# Substitutions in a minibinder against a Cro/C1-type helix-turn-helix domain

The target, a Cro/C1-type helix-turn-helix domain from Eubacteriales: MRYRLKEARLKRQLTQQEVATYIGISQRNYCDIERNKSNPSWTVAQRLENFFGVPASELLAEGEEEPV

The starting minibinder, 94 residues long: SSPAYELERLIRSFNIVLKRLKQGVAEGRDEETKKRIYREMISYAKQVDEKLKEIKKKKIKLTKKNKEMVKKHREELKKNKEPLKKALGLEGEQ

In silico complex, binder last:
């Protein structure tokens, strides 16, 4: 799970479909990226960074949810 | 968050930025974007070093997993830094 990417989406109160539409990919492709089942292309990674205003390296890093 | 958790996060971010940078060089992507990503990679490497100093100062014992992650991180940085720096025309930068 790309927890940082999911967190960035939820902070903006967006669905996976809405993010996918904004960055120009299918909902299934976005879902797979968020779940770390696929890697985005160079261009898609850049679009994610531009859309969220967060470095792609932060968004795409796999990690565990930080302990409360 | 714990310093060990933050150390892992920083190393994972370094790994992603390194992968993106190598992809960008191989595919002939935008030069200014690649240079920015190189500098981001160096920034993560510095943050890893600073976190390791904090862990040592606080006498926090690293797990075997974290020690292996640090070892691999140092190897990847040593292997890739100068070739990427030359490929991007950034000789003279830290």
């Amino acid at each position: 799970m790309r927890y940082r990417l999911k967190e960035a989406r939820l902070k903006r109160q967006l669905t996976q479909q809405e993010v996918a539409t904004y960055i120009g990919i299918s909902q299934r492709n976005y879902c797979d990226i968020e779940r770390n089942k696929s890697n985005p292309s160079w261009t898609v990674a850049q679009r994610l960074e531009n859309f969220f205003g967060v470095p792609a390296s932060e968004l795409l890093a796999e990690g565990e949810e930080e302990p409360v | 968050s714990s310093p060990a958790y933050e150390l892992e996060r920083l190393i994972r971010s370094f790994n992603i930025v390194l992968k993106r940078l190598k992809q960008g060089v191989a595919e002939g992507r935008d030069e200014e974007t690649k240079k920015r990503i190189y500098r981001e990679m160096i920034s993560y490497a510095k943050q890893v070093d600073e976190k390791l100093k904090e862990i040592k100062k606080k006498k926090i014992k690293l797990t075997k997993k974290n020690k292996e992650m640090v070892k691999k991180h140092r190897e990847e940085l040593k292997k890739n830094k100068e070739p990427l720096k030359k490929a991007l025309g950034l000789e003279g930068e830290q």

The site on the target includes a helix bearing W42, Q46 and E49, a patch from A56 to A61, and an acidic tail from E64 to P67. The binder meets it mainly through its first two helices. Every structure and change in binding described here comes from computation, with no laboratory measurement. Each design is compared with the current lead, initially the starting sequence.

## I16M/R36K

What happens when the binder takes two chemically conservative substitutions, I16M/R36K?

Prediction: Computed binding goes down sharply. In the current lead, I16 rests against target S57, L60 and A61, while R36 forms a salt bridge with target E49. The variant has no reliable placement, and either substitution could be responsible.

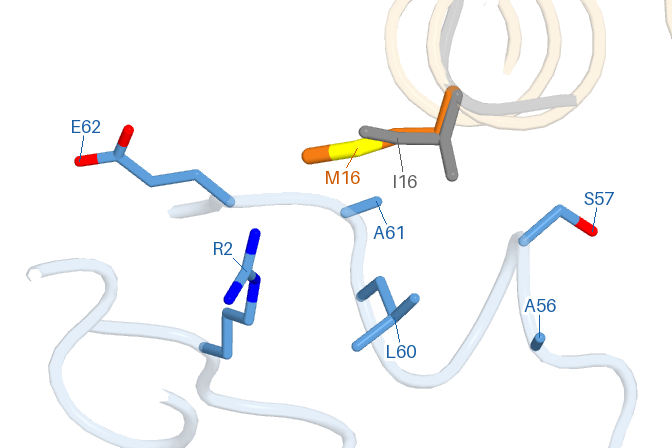
I16M overlaid on the earlier pose near target S57, L60 and A61, with the old side chain gray, the new one orange and target residues blue. Only one of the repeated predictions is pictured each time, with dashes for its possible hydrogen bonds; some don't hold up in repeat predictions, and the text doesn't count them.

## S2R

What does S2R do at the start of helix 1?

Prediction: It is expected to help, and becomes the current lead. Serine has no consistent partner, whereas arginine forms a salt bridge with target E66. That charge pairing appears to outweigh the packing and backbone hydrogen bond that binder S1 loses with the same glutamate.

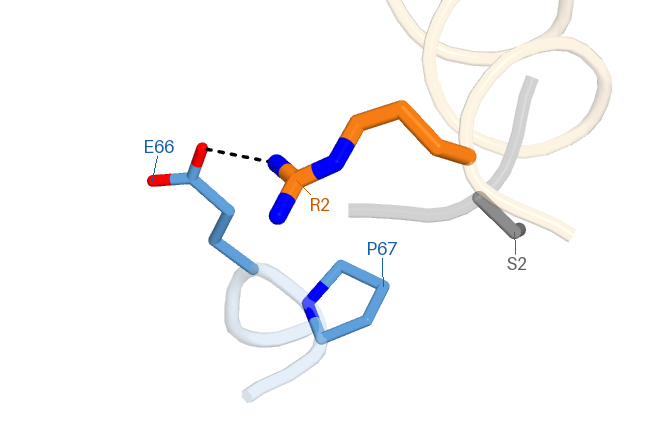
S2R beside target E66 and P67.

## R36S

How does helix 2 respond to R36S?

Prediction: The design underperforms badly in silico, with no dependable bound arrangement. Serine is short and neutral, so the likely cause is loss of the salt bridge between binder R36 and target E49.

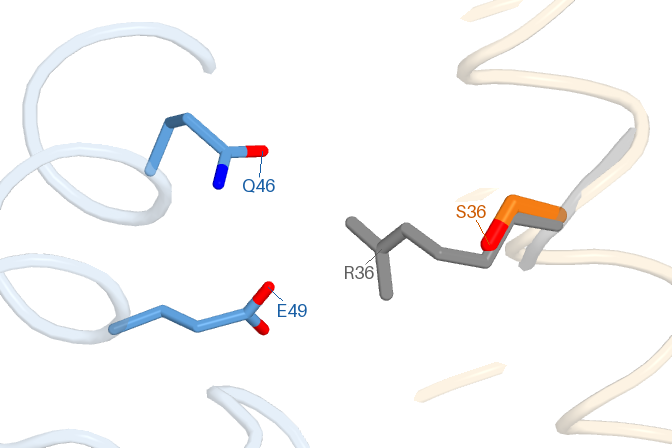
R36S overlaid on the earlier pose near target Q46 and E49.

## R20F

What follows when R20F puts an aromatic ring on helix 1?

Prediction: It is predicted to be very harmful. Binder R20 lies against target W42, A45 and A56. These nonpolar neighbors might seem to suit phenylalanine, but a rigid ring may not fit where a flexible chain does. The variant's placement is too uncertain to confirm this.

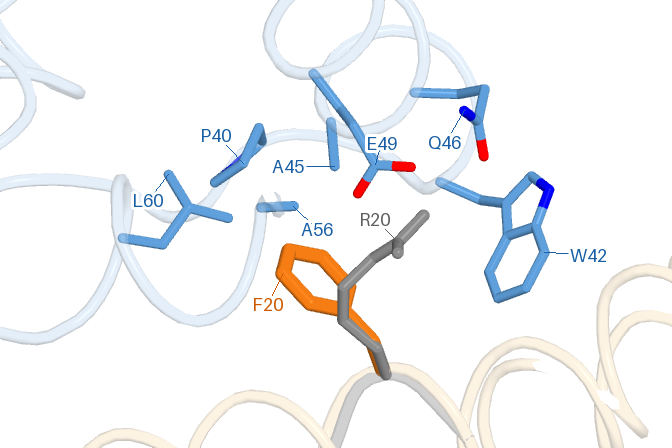
R20F overlaid on the earlier pose near target W42, A45 and A56.

## Y5K/R9E

How does Y5K/R9E fare, adding one charge and reversing another?

Prediction: It scores far below the current lead and yields no convincing complex. Binder Y5 lies along target E65, E66 and P67, while R9 pairs with target E58 despite the nearby positive target R4. Losing the ring, the salt bridge or both could explain the drop.

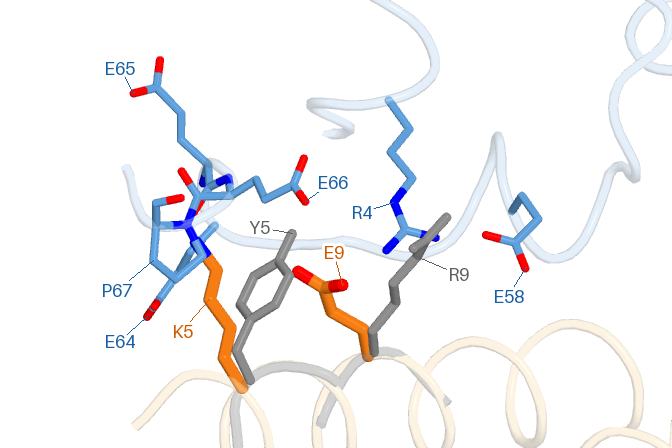
Y5K/R9E overlaid on the earlier pose near target R4, E58 and E64 to P67.

## R29E/R36K

What if R29E/R36K replaces two of the binder's arginines?

Prediction: Computed binding falls steeply. R29, in the loop between helices 1 and 2, leans on target W42, and R36 pairs with target E49. Both contacts hold the same target helix, but the variant cannot be placed reliably, and the two effects cannot be separated here.

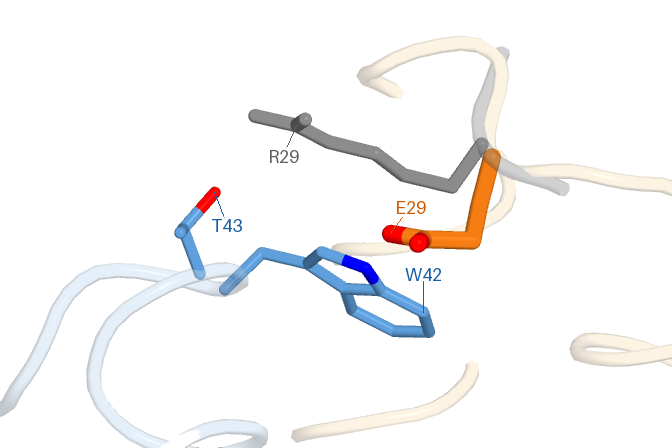
R29E overlaid on the earlier pose near target W42 and T43.

## Y5W/I37Y

What comes of the larger side chains in Y5W/I37Y?

Prediction: The pair outperforms the current lead in silico, and both are carried forward. W5 keeps the packing along target E65 to P67 and hydrogen-bonds to the backbone of E64 and E65. Binder Y37 still touches target W42 and adds a hydrogen bond to Q46.

Elsewhere, binder R9 and S13 gain hydrogen bonds with target R4, and binder V17 meets target S57. Each new ring offers packing surface plus a polar group, a plausible advantage, though neither can be credited alone.

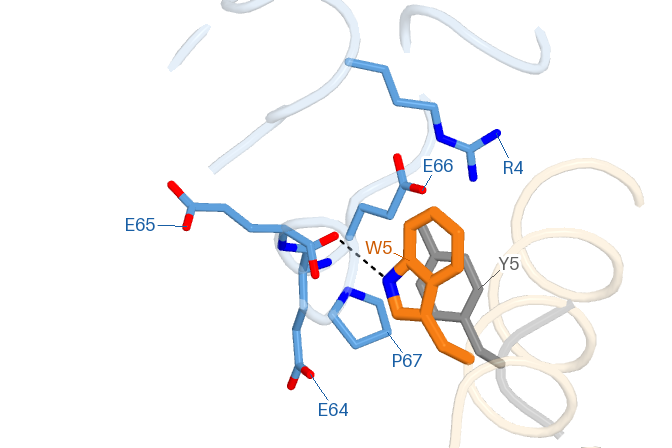
Y5W beside target R4 and E64 to P67.

## R12K/Q23S

How does shortening two helix 1 side chains with R12K/Q23S play out?

Prediction: It is expected to hurt. Binder position 12 only grazes target A61 to G63 with either residue. Q23, however, rests on target W42, which serine hardly reaches. That lost packing is a possible cause, even though binder S13 gains contacts with target S57.

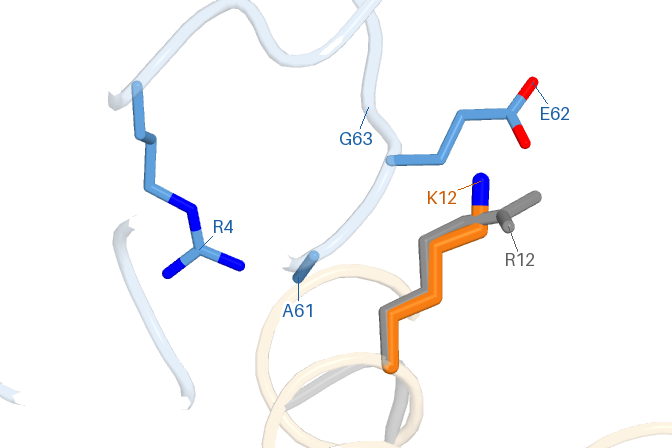
R12K near target R4, A61, E62 and G63.

## W5Y/G24F

What is the effect of W5Y/G24F, which shrinks one ring and adds another?

Prediction: The design scores far below the current lead, without a trustworthy bound structure. It gives up the tryptophan that hydrogen-bonds to the target's tail and adds bulk where binder G24 skims target W42. Earlier leads accommodate Y5, so suspicion falls more on G24F.

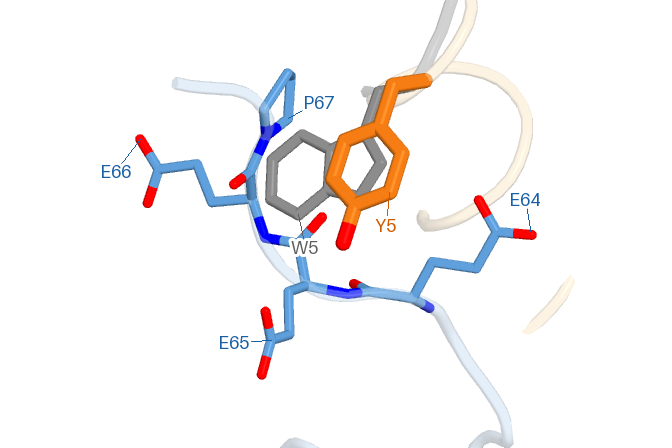
W5Y overlaid on the earlier pose near target E64 to P67.

## R29E

What does R29E do by itself?

Prediction: It is predicted to be strongly harmful. Glutamate still lies against target W42, as arginine does, so the contacts do not explain the loss. Perhaps the electron-rich ring prefers a positive neighbor. This substitution could account for the R29E/R36K result, leaving the effect of R36K unresolved.

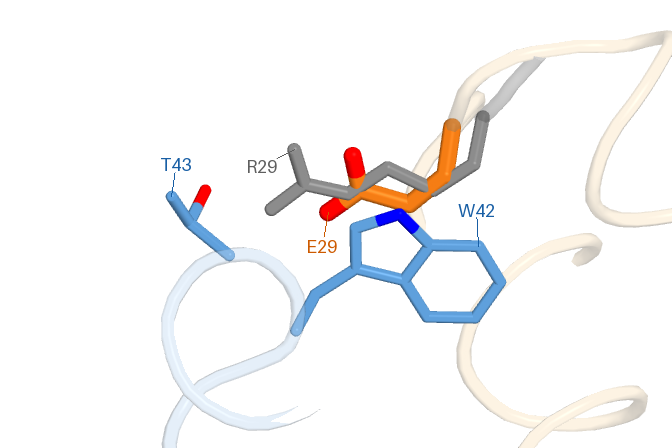
R29E beside target W42 and T43.

## I16V/R20L

Where does I16V/R20L leave the binder, with two smaller side chains on helix 1?

Prediction: Computed binding goes up, and this design becomes the current lead. V16 retains the contacts with target S57, L60 and A61. L20 only brushes target W42, A45 and A56, giving up arginine's packing and its hydrogen bond to target Q46. Binder R9 also loses its backbone hydrogen bond to target R4.

These contacts do not explain the gain. Arginine is evidently dispensable at position 20 in this design, which suggests that phenylalanine's difficulty is its shape.

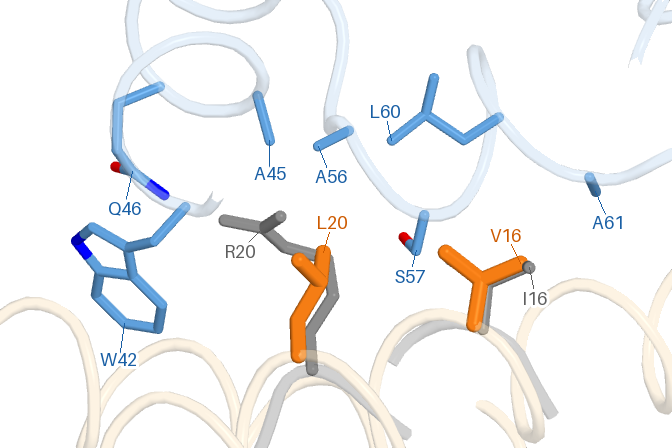
I16V/R20L near target W42, A45, Q46, A56, S57, L60 and A61.

## R9E/V16Y

What results from combining a charge reversal and a new ring in R9E/V16Y?

Prediction: The design underperforms in silico. E9 trades a salt bridge with target E58 for one with R4 and hydrogen-bonds to the target's E64 backbone. Binder R12 and K65 also pair with E64, while Y16 touches the same residues as valine. The added contacts leave the decline unexplained, though tyrosine may be too bulky here.

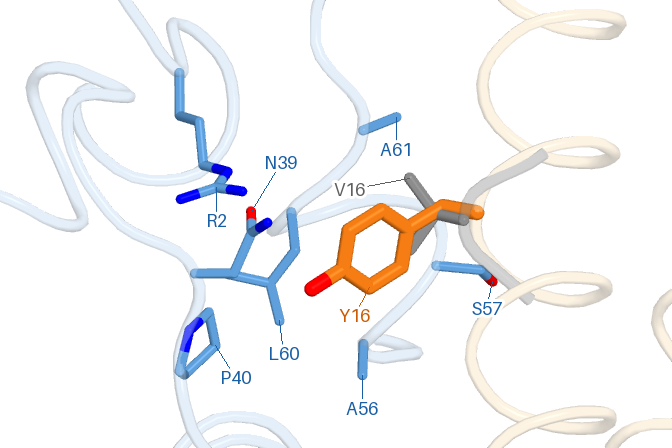
V16Y near target S57, L60 and A61.

## R12K/G24F

How does R12K/G24F affect two binder positions that scarcely meet the target?

Prediction: It is expected to hurt greatly, and no reliable complex emerges. R12 sits near target A61 and E62, and G24 near target W42. Both designs containing G24F fall steeply, which fits crowding at W42, although neither isolates that substitution.

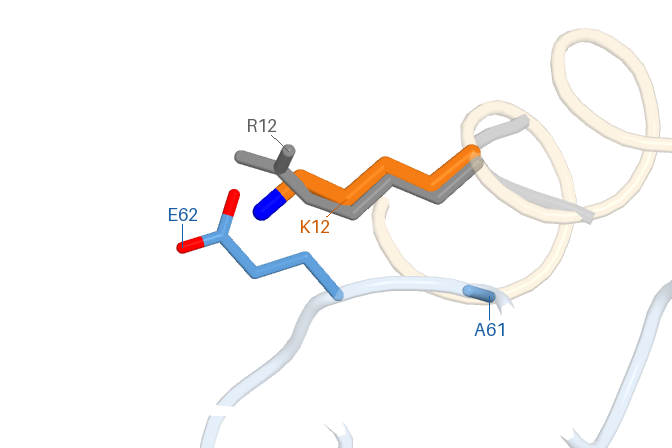
R12K overlaid on the earlier pose near target A61 and E62.

## R2N/Y44N

What happens with an asparagine on each binding helix, R2N/Y44N?

Prediction: Computed binding goes down. Binder N2 has a backbone hydrogen bond to target E66 in place of the salt bridge, and N44 loses tyrosine's packing and hydrogen bond with target S57. Binder W5 also loses its hydrogen bonds to the tail, so the damage may spread beyond the substituted positions.

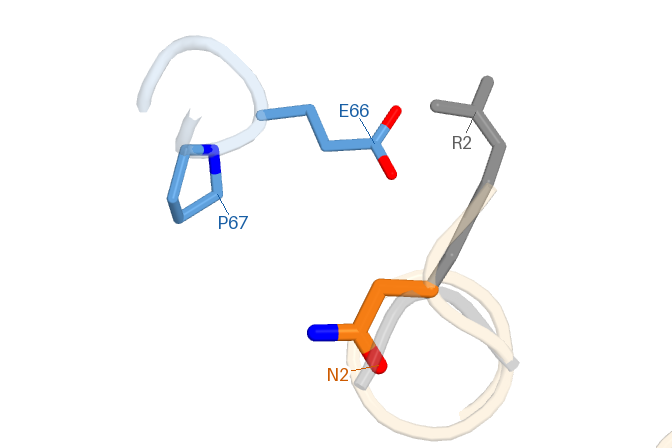
R2N beside target E66 and P67.

## G24Y

What does G24Y alone do near the end of helix 1?

Prediction: It scores far below the current lead, with no credible placement on the target. Glycine has no side chain and only just reaches target W42. A ring here probably obstructs that approach, consistent with both G24F designs.

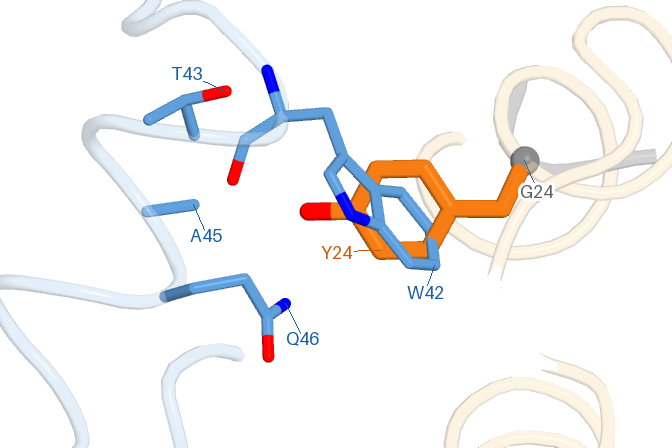
G24Y overlaid on the earlier pose near target W42, T43, A45 and Q46.

## R2K/Y44L

How does the binder fare with R2K/Y44L?

Prediction: The pair is predicted to be harmless but about level, so the current lead stays. K2 preserves the packing and salt bridge with target E66. L44 loses the hydrogen bond to target S57 and hardly touches it, while packing shifts along helix 1. Set beside R2N/Y44N, this suggests that positive charge at position 2 matters more than tyrosine at 44.

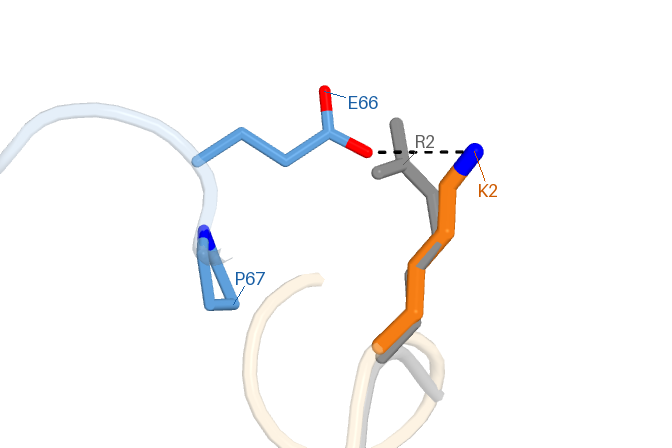
R2K beside target E66 and P67.

## S2R/Y5W/I16V/R20L/I37Y

The best design carries these five substitutions, scores far above the start in silico, and has a confidently predicted interface.

Its sequence: SRPAWELERLIRSFNVVLKLLKQGVAEGRDEETKKRYYREMISYAKQVDEKLKEIKKKKIKLTKKNKEMVKKHREELKKNKEPLKKALGLEGEQ

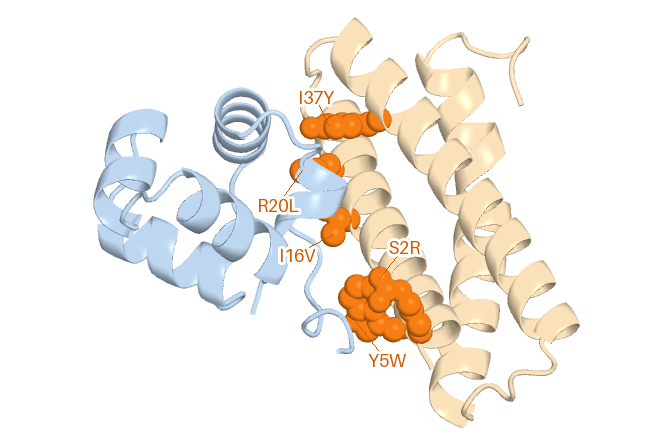
The whole final complex, with the target pale blue, the binder pale orange and side chains that differ from the start as orange spheres.

## What does this target want from a binder?

Along the target's acidic tail, the predictions favor arginine or lysine at binder position 2, paired with E66. They also favor tryptophan at 5 together with tyrosine at 37, rings that both pack and hydrogen-bond.

On the target's W42 helix, they favor binder R29 against W42 and R36 paired with E49, while Y37 reaches W42, Q46 and E49. Modest aliphatic side chains do well as a pair at binder positions 16 and 20. Binder R9 bridges to target E58, and binder S13, V17, E40 and Y44 surround target S57, although Y44 appears replaceable.

The predictions argue against rings at binder positions 20 and 24, glutamate at 29 and serine at 36. With less certainty, because they appear only in combinations, they also disfavor glutamate at 9, larger residues at 16 and serine at 23.